The starting design is an 88-residue minibinder that lays its first and fourth helices against a MerR family transcriptional regulator from Alphaproteobacteria. All structures and binding outcomes described here come from computational prediction, and none has been measured.

Target sequence: MTAATYSIRDLADAFDVSLRTLRFYEGRGLIAPQRRGNRRIYSSADRERLQRILQLARFDFSLSEIARLLLLDPASQTMQSALLTRLRELDDDIAARTKARNELRDILARKNLAEVA

Starting binder sequence: VSFFFDQFDDAIEFVKFFGFDELAAALEELLAKAAGLGLDDFLNDLNDILKRFGRSYGDSEDFRFFYNYHASTLLRRIRRRLRRLRRR

Here is the predicted structure of the unmutated complex.
Amino acid sequence: MTAATYSIRDLADAFDVSLRTLRFYEGRGLIAPQRRGNRRIYSSADRERLQRILQLARFDFSLSEIARLLLLDPASQTMQSALLTRLRELDDDIAARTKARNELRDILARKNLAEVA
Amino acid sequence: VSFFFDQFDDAIEFVKFFGFDELAAALEELLAKAAGLGLDDFLNDLNDILKRFGRSYGDSEDFRFFYNYHASTLLRRIRRRLRRLRRR
């Protein structure tokens, strides 16, 4: 059936996060499961929302930025612009790390030559 | 440094919620002096705090999640800002 529901343990296991992390995200308003008695009931939409939160976190978006981005239509121009800006920033990070790796490689090459000579 | 205060406050809120009280205290101490620090000194101090508590909390799944998803994001954003300042 399309109306799947999940426990807090189901989501924690699926995304490899702690129960406490899910409670933290609930307290911050990032995810809002329904309650049945003392239990949290997550819908499939809640599961998709958590997946998006964790994905955006992997893209270096801050918690505050994620909260704002989750209010947007995923297909909106505003969302696309944010993702393109982040992509450029990630490319800049990769270039900086590549430069550092190349400098280290050059240092090791000079040390190796000095040892041979 | 004020540029990152909101993100730094988020990190402190996280570690307090998870009961990492000594880490929270160290981060609050850094925040209190942050206005007097250059961005590179702030980054170095933040790294030192995270390394120190990484040795203490390294087996905690909650600490690893905090580091991988929140602390490292803040560190990378600070490093990006430093690169931009240096290229002027």
């Amino acid at each position: 059936m399309t109306a799947a529901t999940y426990s807090i343990r189901d989501l924690a296991d699926a995304f490899d996060v702690s129960l406490r992390t899910l409670r933290f995200y609930e307290g911050r308003g990032l995810i809002a499961p329904q309650r049945r008695g003392n239990r949290r009931i997550y819908s499939s939409a809640d599961r998709e929302r958590l997946q998006r939160i964790l994905q955006l976190a992997r893209f270096d978006f801050s918690l505050s930025e994620i909260a704002r981005l989750l209010l947007l239509d995923p297909a909106s121009q505003t969302m696309q612009s944010a993702l393109l800006t982040r992509l450029r920033e990630l490319d800049d990070d990769i270039a900086a790390r590549t430069k550092a790796r190349n400098e280290l490689r050059d240092i090791l090459a000079r040390k190796n030559l000095a040892e041979v000579a | 440094v004020s540029f990152f205060f909101d993100q730094f406050d988020d990190a402190i809120e996280f570690v307090k919620f998870f009961g990492f009280d000594e880490l929270a205290a160290a981060l609050e101490e850094l925040l209190a002096k942050a206005a007097g620090l250059g961005l590179d000194d702030f980054l170095n101090d933040l790294n030192d705090i995270l390394k120190r508590f990484g040795r203490s909390y390294g087996d905690s799944e909650d600490f690893r999640f905090f580091y991988n998803y929140h602390a490292s994001t803040l560190l990378r954003r600070i490093r990006r800002r430093l690169r931009r300042l240096r290229r002027r």

On binder helix 1, F14, F17 and F18 gather around target F24, while binder D10 and E13 form salt bridges with target R28. On helix 4, D62 hydrogen bonds to target S18, F65 rests in a largely hydrophobic patch, and Y69 lies against target A57 and R58. Further along, binder R76, R77, R80 and R83 meet an acidic surface formed by target D60, E65, E89 and D93. This design is the first baseline, and a mutant that improves on the baseline replaces it.

The first mutant carries F to A at position 17, and the result is a predicted loss of binding relative to the baseline. Binder F17 lies against target R20, R23 and F24, and with alanine there the binder cannot be placed reliably. A phenyl ring can cover both an aromatic neighbour and the long stems of arginines, a surface that a methyl group is probably too small to replace.

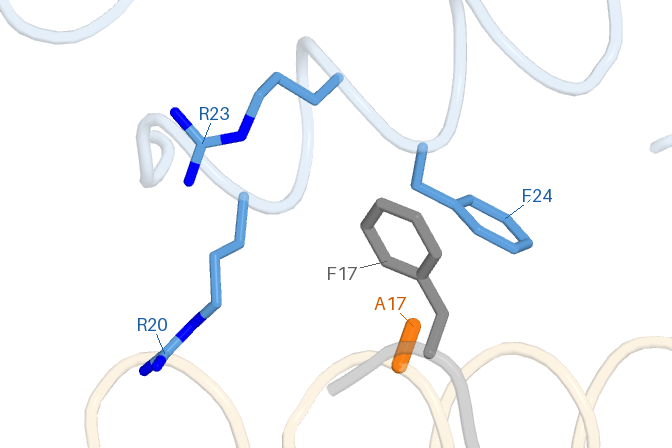
F to A at position 17, with the old side chain in gray, the new one in orange, and target R20, R23 and F24 in blue. Here and below, any dashes link polar atoms that lie close in one sampled model; the text counts only contacts that most of the models share.

The model suggests that F to Q at position 65 leaves affinity lower than before. Binder F65 nestles among target V17, T21, Y25 and L54, whereas the mutant has no dependable bound position. Glutamine's amide needs hydrogen-bond partners and is likely a poor match for this mostly nonpolar patch.

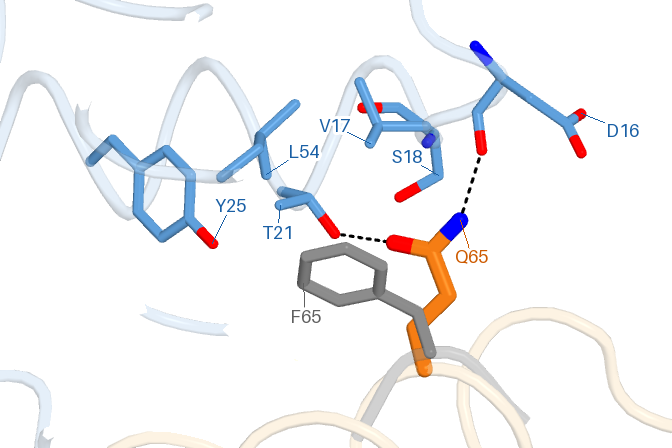
F to Q at position 65, shown with target V17, T21, Y25 and L54.

With D to E at position 6 and R to N at position 76 in place, the binder is predicted to bind better. On helix 1, D6 has no lasting contact, but the longer E6 reaches target S64 and forms a salt bridge with target R68. On helix 4, N76 gives up the arginine's salt bridge to target D60 and only grazes target D60 and D93. Binder T73 gains a hydrogen bond to target D60, and binder Q7 leaves target S62. This comparison cannot divide the credit between the mutations, and both enter the baseline.

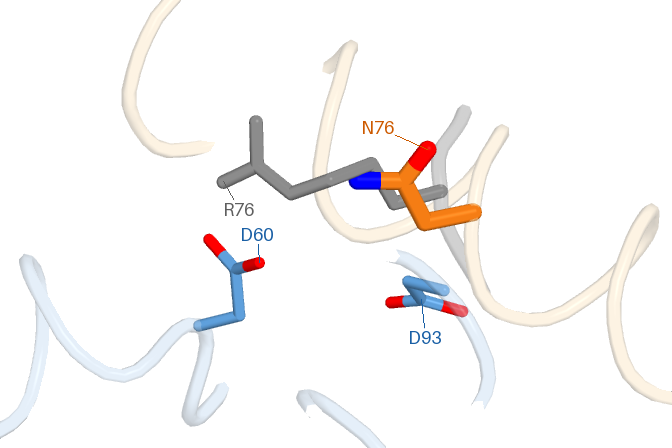
R to N at position 76, shown with target D60 and D93.

What D to Y at position 10 and D to Q at position 62 produce is much weaker predicted binding. In the baseline, binder D10 pairs with target R28 and hydrogen bonds to target S64 and the backbone of L63 and S64. Binder D62 hydrogen bonds to target S18 and pairs with target R20. The mutant yields no trustworthy complex. Removing carboxylates that face arginines is a likely cause, though either mutation could be responsible.

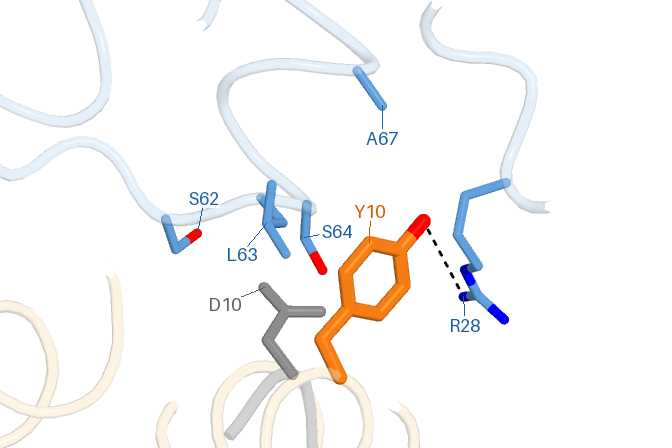
D to Y at position 10, shown with target R28, S62, L63 and S64.

For F to E at position 17, the computed result is a large loss relative to the baseline. The ring's contacts with target R20, R23 and F24 give way to an uncertain placement of the whole binder. Glutamate might seem a natural partner for the arginines, but the site appears to need a broad nonpolar surface more than an opposite charge.

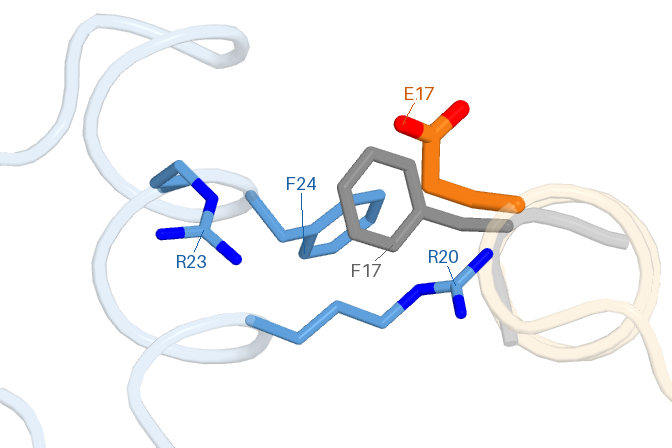
F to E at position 17, shown with target R20, R23 and F24.

The model suggests that F to H at position 18 leaves affinity far higher than before. Binder F18 touches target R20, T21 and F24. Histidine stays against R20 and F24 and turns the T21 contact into a hydrogen bond, so it probably suits the site by keeping a flat ring while offering the threonine a polar partner. Elsewhere, binder D10 gains a hydrogen bond to target S62, binder R87 pairs with target D92, and binder T73 loses its hydrogen bond to target D60. H18 joins the baseline.

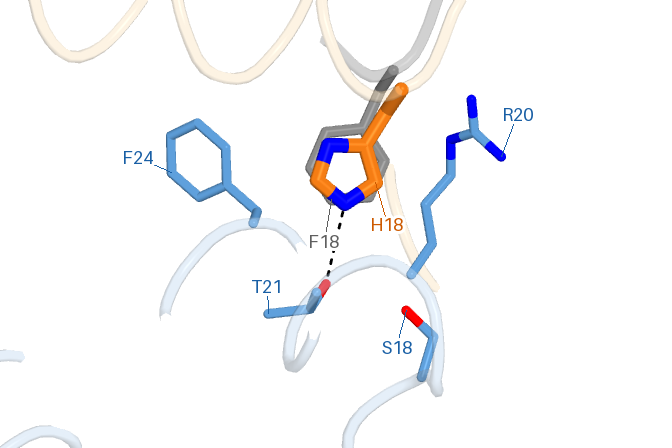
F to H at position 18, shown with target S18, R20, T21 and F24.

With F to A at position 17 made on this new baseline, the binder is expected to bind worse. A17 still touches target F24, but loses the ring's packing against target R20 and R23, along with a backbone hydrogen bond to R20. A salt bridge appears between binder D62 and target R20, apparently without making up for the lost surface.

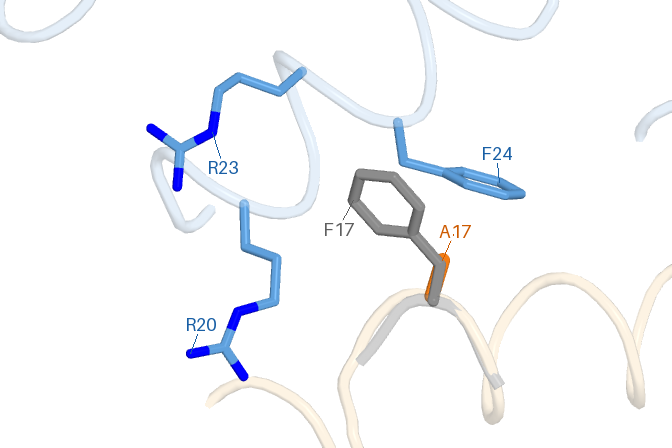
F to A at position 17, shown with target R20, R23 and F24.

D to V at position 62 produces much weaker binding in the prediction. Binder D62 hydrogen bonds to S18 in a target loop, and the valine mutant finds no convincing position on the target. Valine's side chain cannot hydrogen bond, and its branched shape is a mediocre fit for a helix, so either property may contribute.

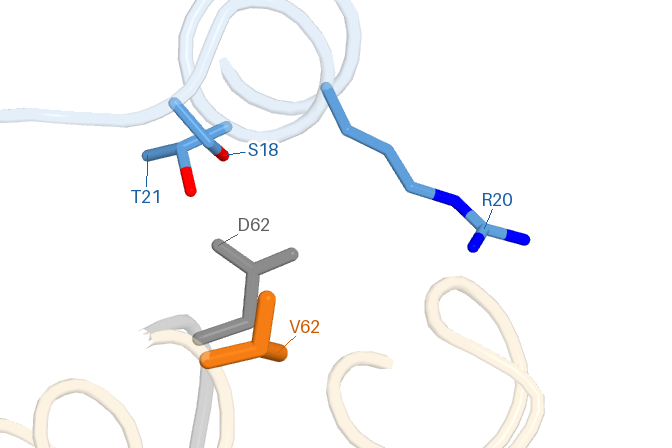
D to V at position 62, shown with target S18, R20 and T21.

When F to K at position 65 is examined, the result is a large predicted loss. The baseline ring sits against target V17, T21, Y25 and L54, while the lysine mutant cannot be positioned with confidence. Burying a charge there would be costly. Taken with the glutamine mutant, this suggests that the patch needs a hydrophobic partner.

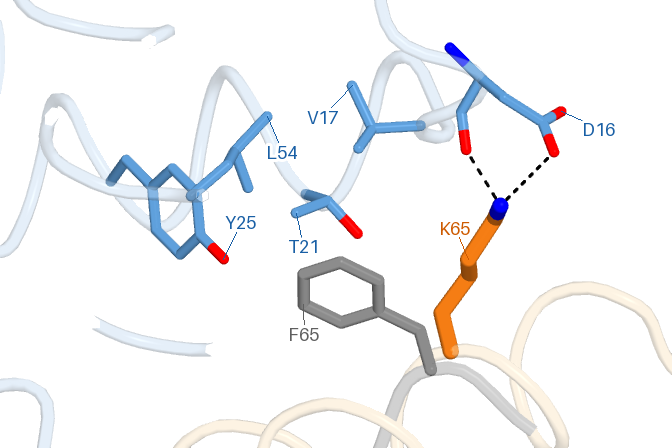
F to K at position 65, shown with target V17, T21, Y25 and L54.

The model suggests that R to A at position 87 leaves affinity about where it was. Binder R87, near the end of helix 4, forms a salt bridge with target D92, and alanine makes no persistent contact. An ion pair at the rim of an interface competes with water and often adds little, which may be the case here. The baseline keeps R87.

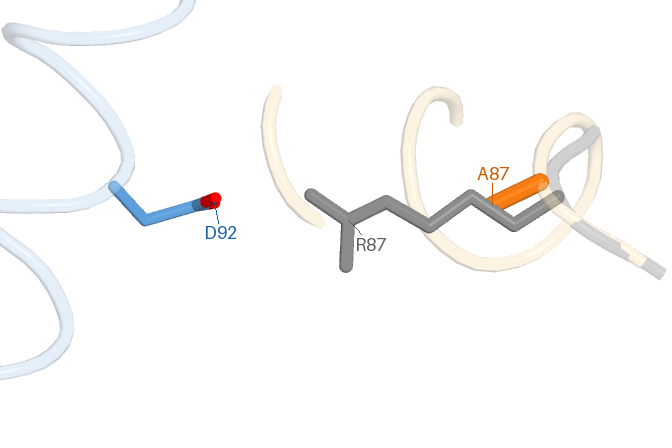
R to A at position 87, shown with target D92.

With F to E at position 14 and H to N at position 18 in place, the binder is predicted to bind far worse. Both original rings lie against target F24, and binder H18 also touches target R20 and hydrogen bonds to target T21. No reliable arrangement emerges for the mutant. Stripping aromatic cover from target F24 is a plausible explanation, but the separate effects of the mutations are unknown.

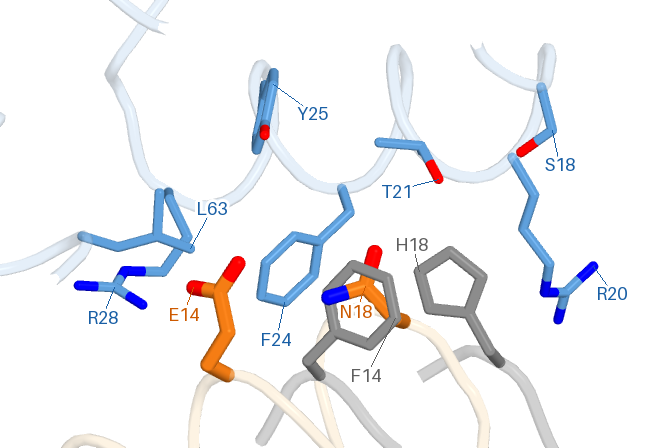
F to E at position 14 and H to N at position 18, laid onto the earlier design's pose, with target residues including R20, T21 and F24.

What Y to L at position 69 produces is tighter modelled binding. Leucine rests against target A57 and R58, just as tyrosine does. Elsewhere, binder H70 gains a hydrogen bond to target Y25, binder H18 gains a backbone hydrogen bond to target R20, and binder E61 no longer sits near the like-charged target D16. The contacts at position 69 do not explain the gain, though a smaller, helix-friendly side chain may let the binder settle better. L69 is carried forward.

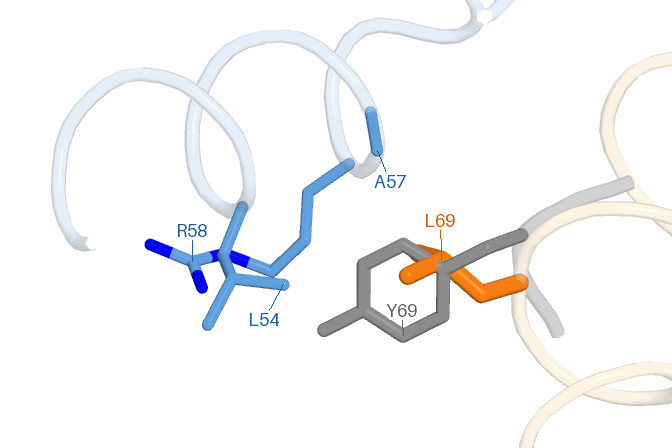
Y to L at position 69, shown with target L54, A57 and R58.

F to A at position 17 is examined on the baseline containing L69, and the result is a large computed loss. Alanine again keeps target F24 and loses target R20 and R23. Binder H18 gains a hydrogen bond to the backbone of target T21, but binder D10 loses its hold on target S62 and L63, and binder E61 returns to the vicinity of target D16. The ring may therefore help seat helix 1 as a whole.

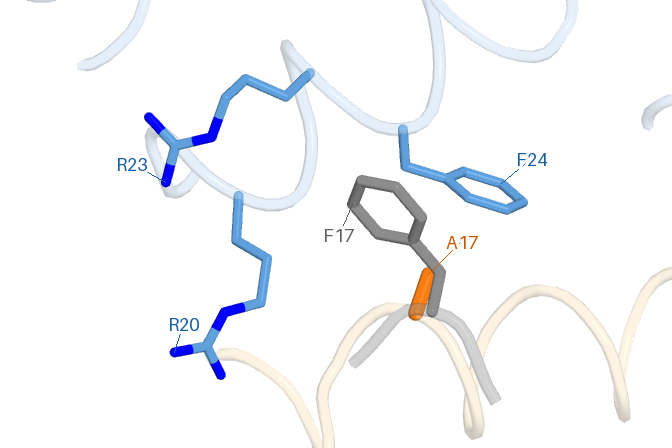
F to A at position 17, shown with target R20, R23 and F24.

The model suggests that Y to F at position 67 together with R to A at position 86 leaves affinity far lower than before. Neither of these helix 4 residues is in steady contact with the target, yet the mutant has no dependable bound position. Contacts do not explain this, and an effect on the binder's own fold is only a possibility.

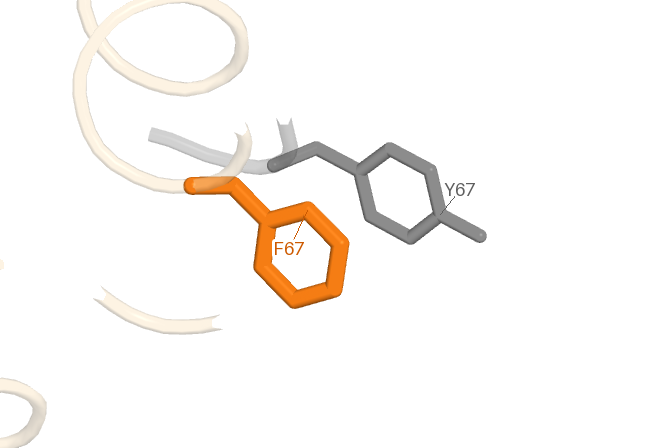
Y to F at position 67, with no target residue close enough to be drawn.

With N to R at position 76, which restores the starting residue, the binder is expected to bind worse. In the current baseline, N76 lies against target D60 and hydrogen bonds to it. Arginine forms a salt bridge there instead, while binder D10 loses its hydrogen bond to target S62 and binder H18 its backbone hydrogen bond to target R20. The compact amide may allow a better overall fit, which hints that it also contributes to the earlier gain alongside E6.

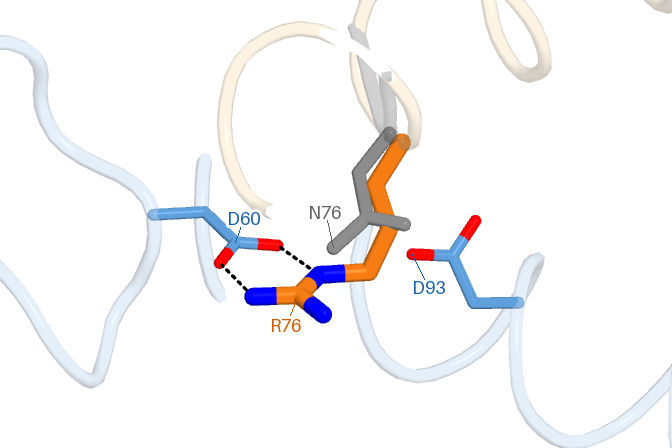
N to R at position 76, shown with target D60 and D93.

Q to R at position 7 and E to M at position 13 together produce much weaker predicted binding. Binder R7 keeps the contact with target S62 and adds a hydrogen bond to the backbone of target D60 and a salt bridge with target E65, but it also approaches the positive target R86. Binder M13 touches target F24 and R28 without the glutamate's salt bridge to R28. Binder D10 loses its hydrogen bonds to target S62 and S64, although binder E6 gains one to S64. The charge repulsion and lost polar bonds may outweigh the additions, and neither mutation can be blamed alone.

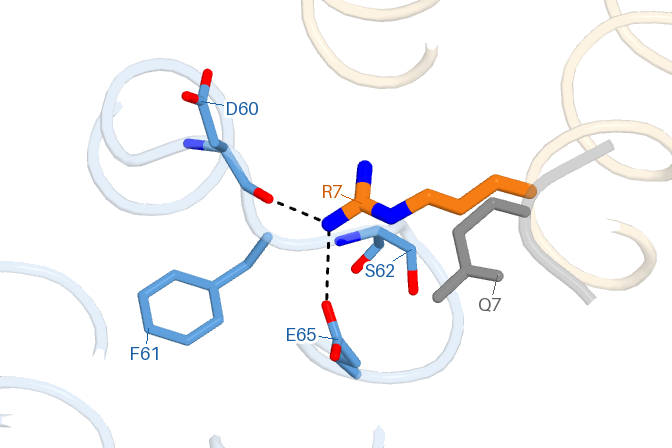
Q to R at position 7, shown with target D60, F61, S62 and E65.

The best design overall carries D to E at position 6, F to H at position 18, Y to L at position 69 and R to N at position 76. It is predicted to bind far better than the starting design, and its interface is modelled with confidence.

Final binder sequence: VSFFFEQFDDAIEFVKFHGFDELAAALEELLAKAAGLGLDDFLNDLNDILKRFGRSYGDSEDFRFFYNLHASTLLNRIRRRLRRLRRR

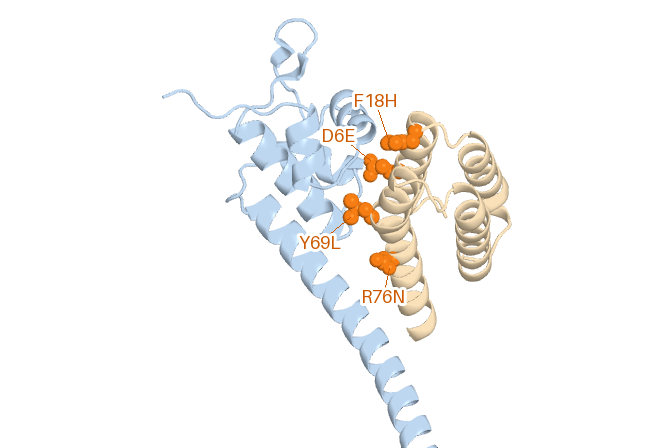
The whole final complex, with the target in pale blue, the binder in pale orange, and the side chains that differ from the start as orange spheres.

Against this target, the predictions favor hydrophobic anchors bordered by well-placed polar groups. On binder helix 1, that means rings around target F24: phenylalanine at 17, probably also at 14, and histidine at 18, where it can hydrogen bond to target T21. On helix 4, it means phenylalanine at 65 for the patch around target Y25 and L54, leucine over tyrosine at 69, aspartate at 62 facing target S18, and asparagine over arginine at 76 beside target D60. Acidic side chains at binder positions 6, 10 and 13 complement target R68, R28 and the stretch from S62 to S64, though each is tested only alongside another mutation. Binder R77, R80 and R83 meet the target's acidic surface but are untested, and binder R87 appears dispensable.

The predictions argue against a small or acidic residue at binder position 17, a polar or charged one at 65, and valine at 62. They also discourage trading a well-fitting contact for a possible salt bridge, or assuming that residues outside the interface are free to change.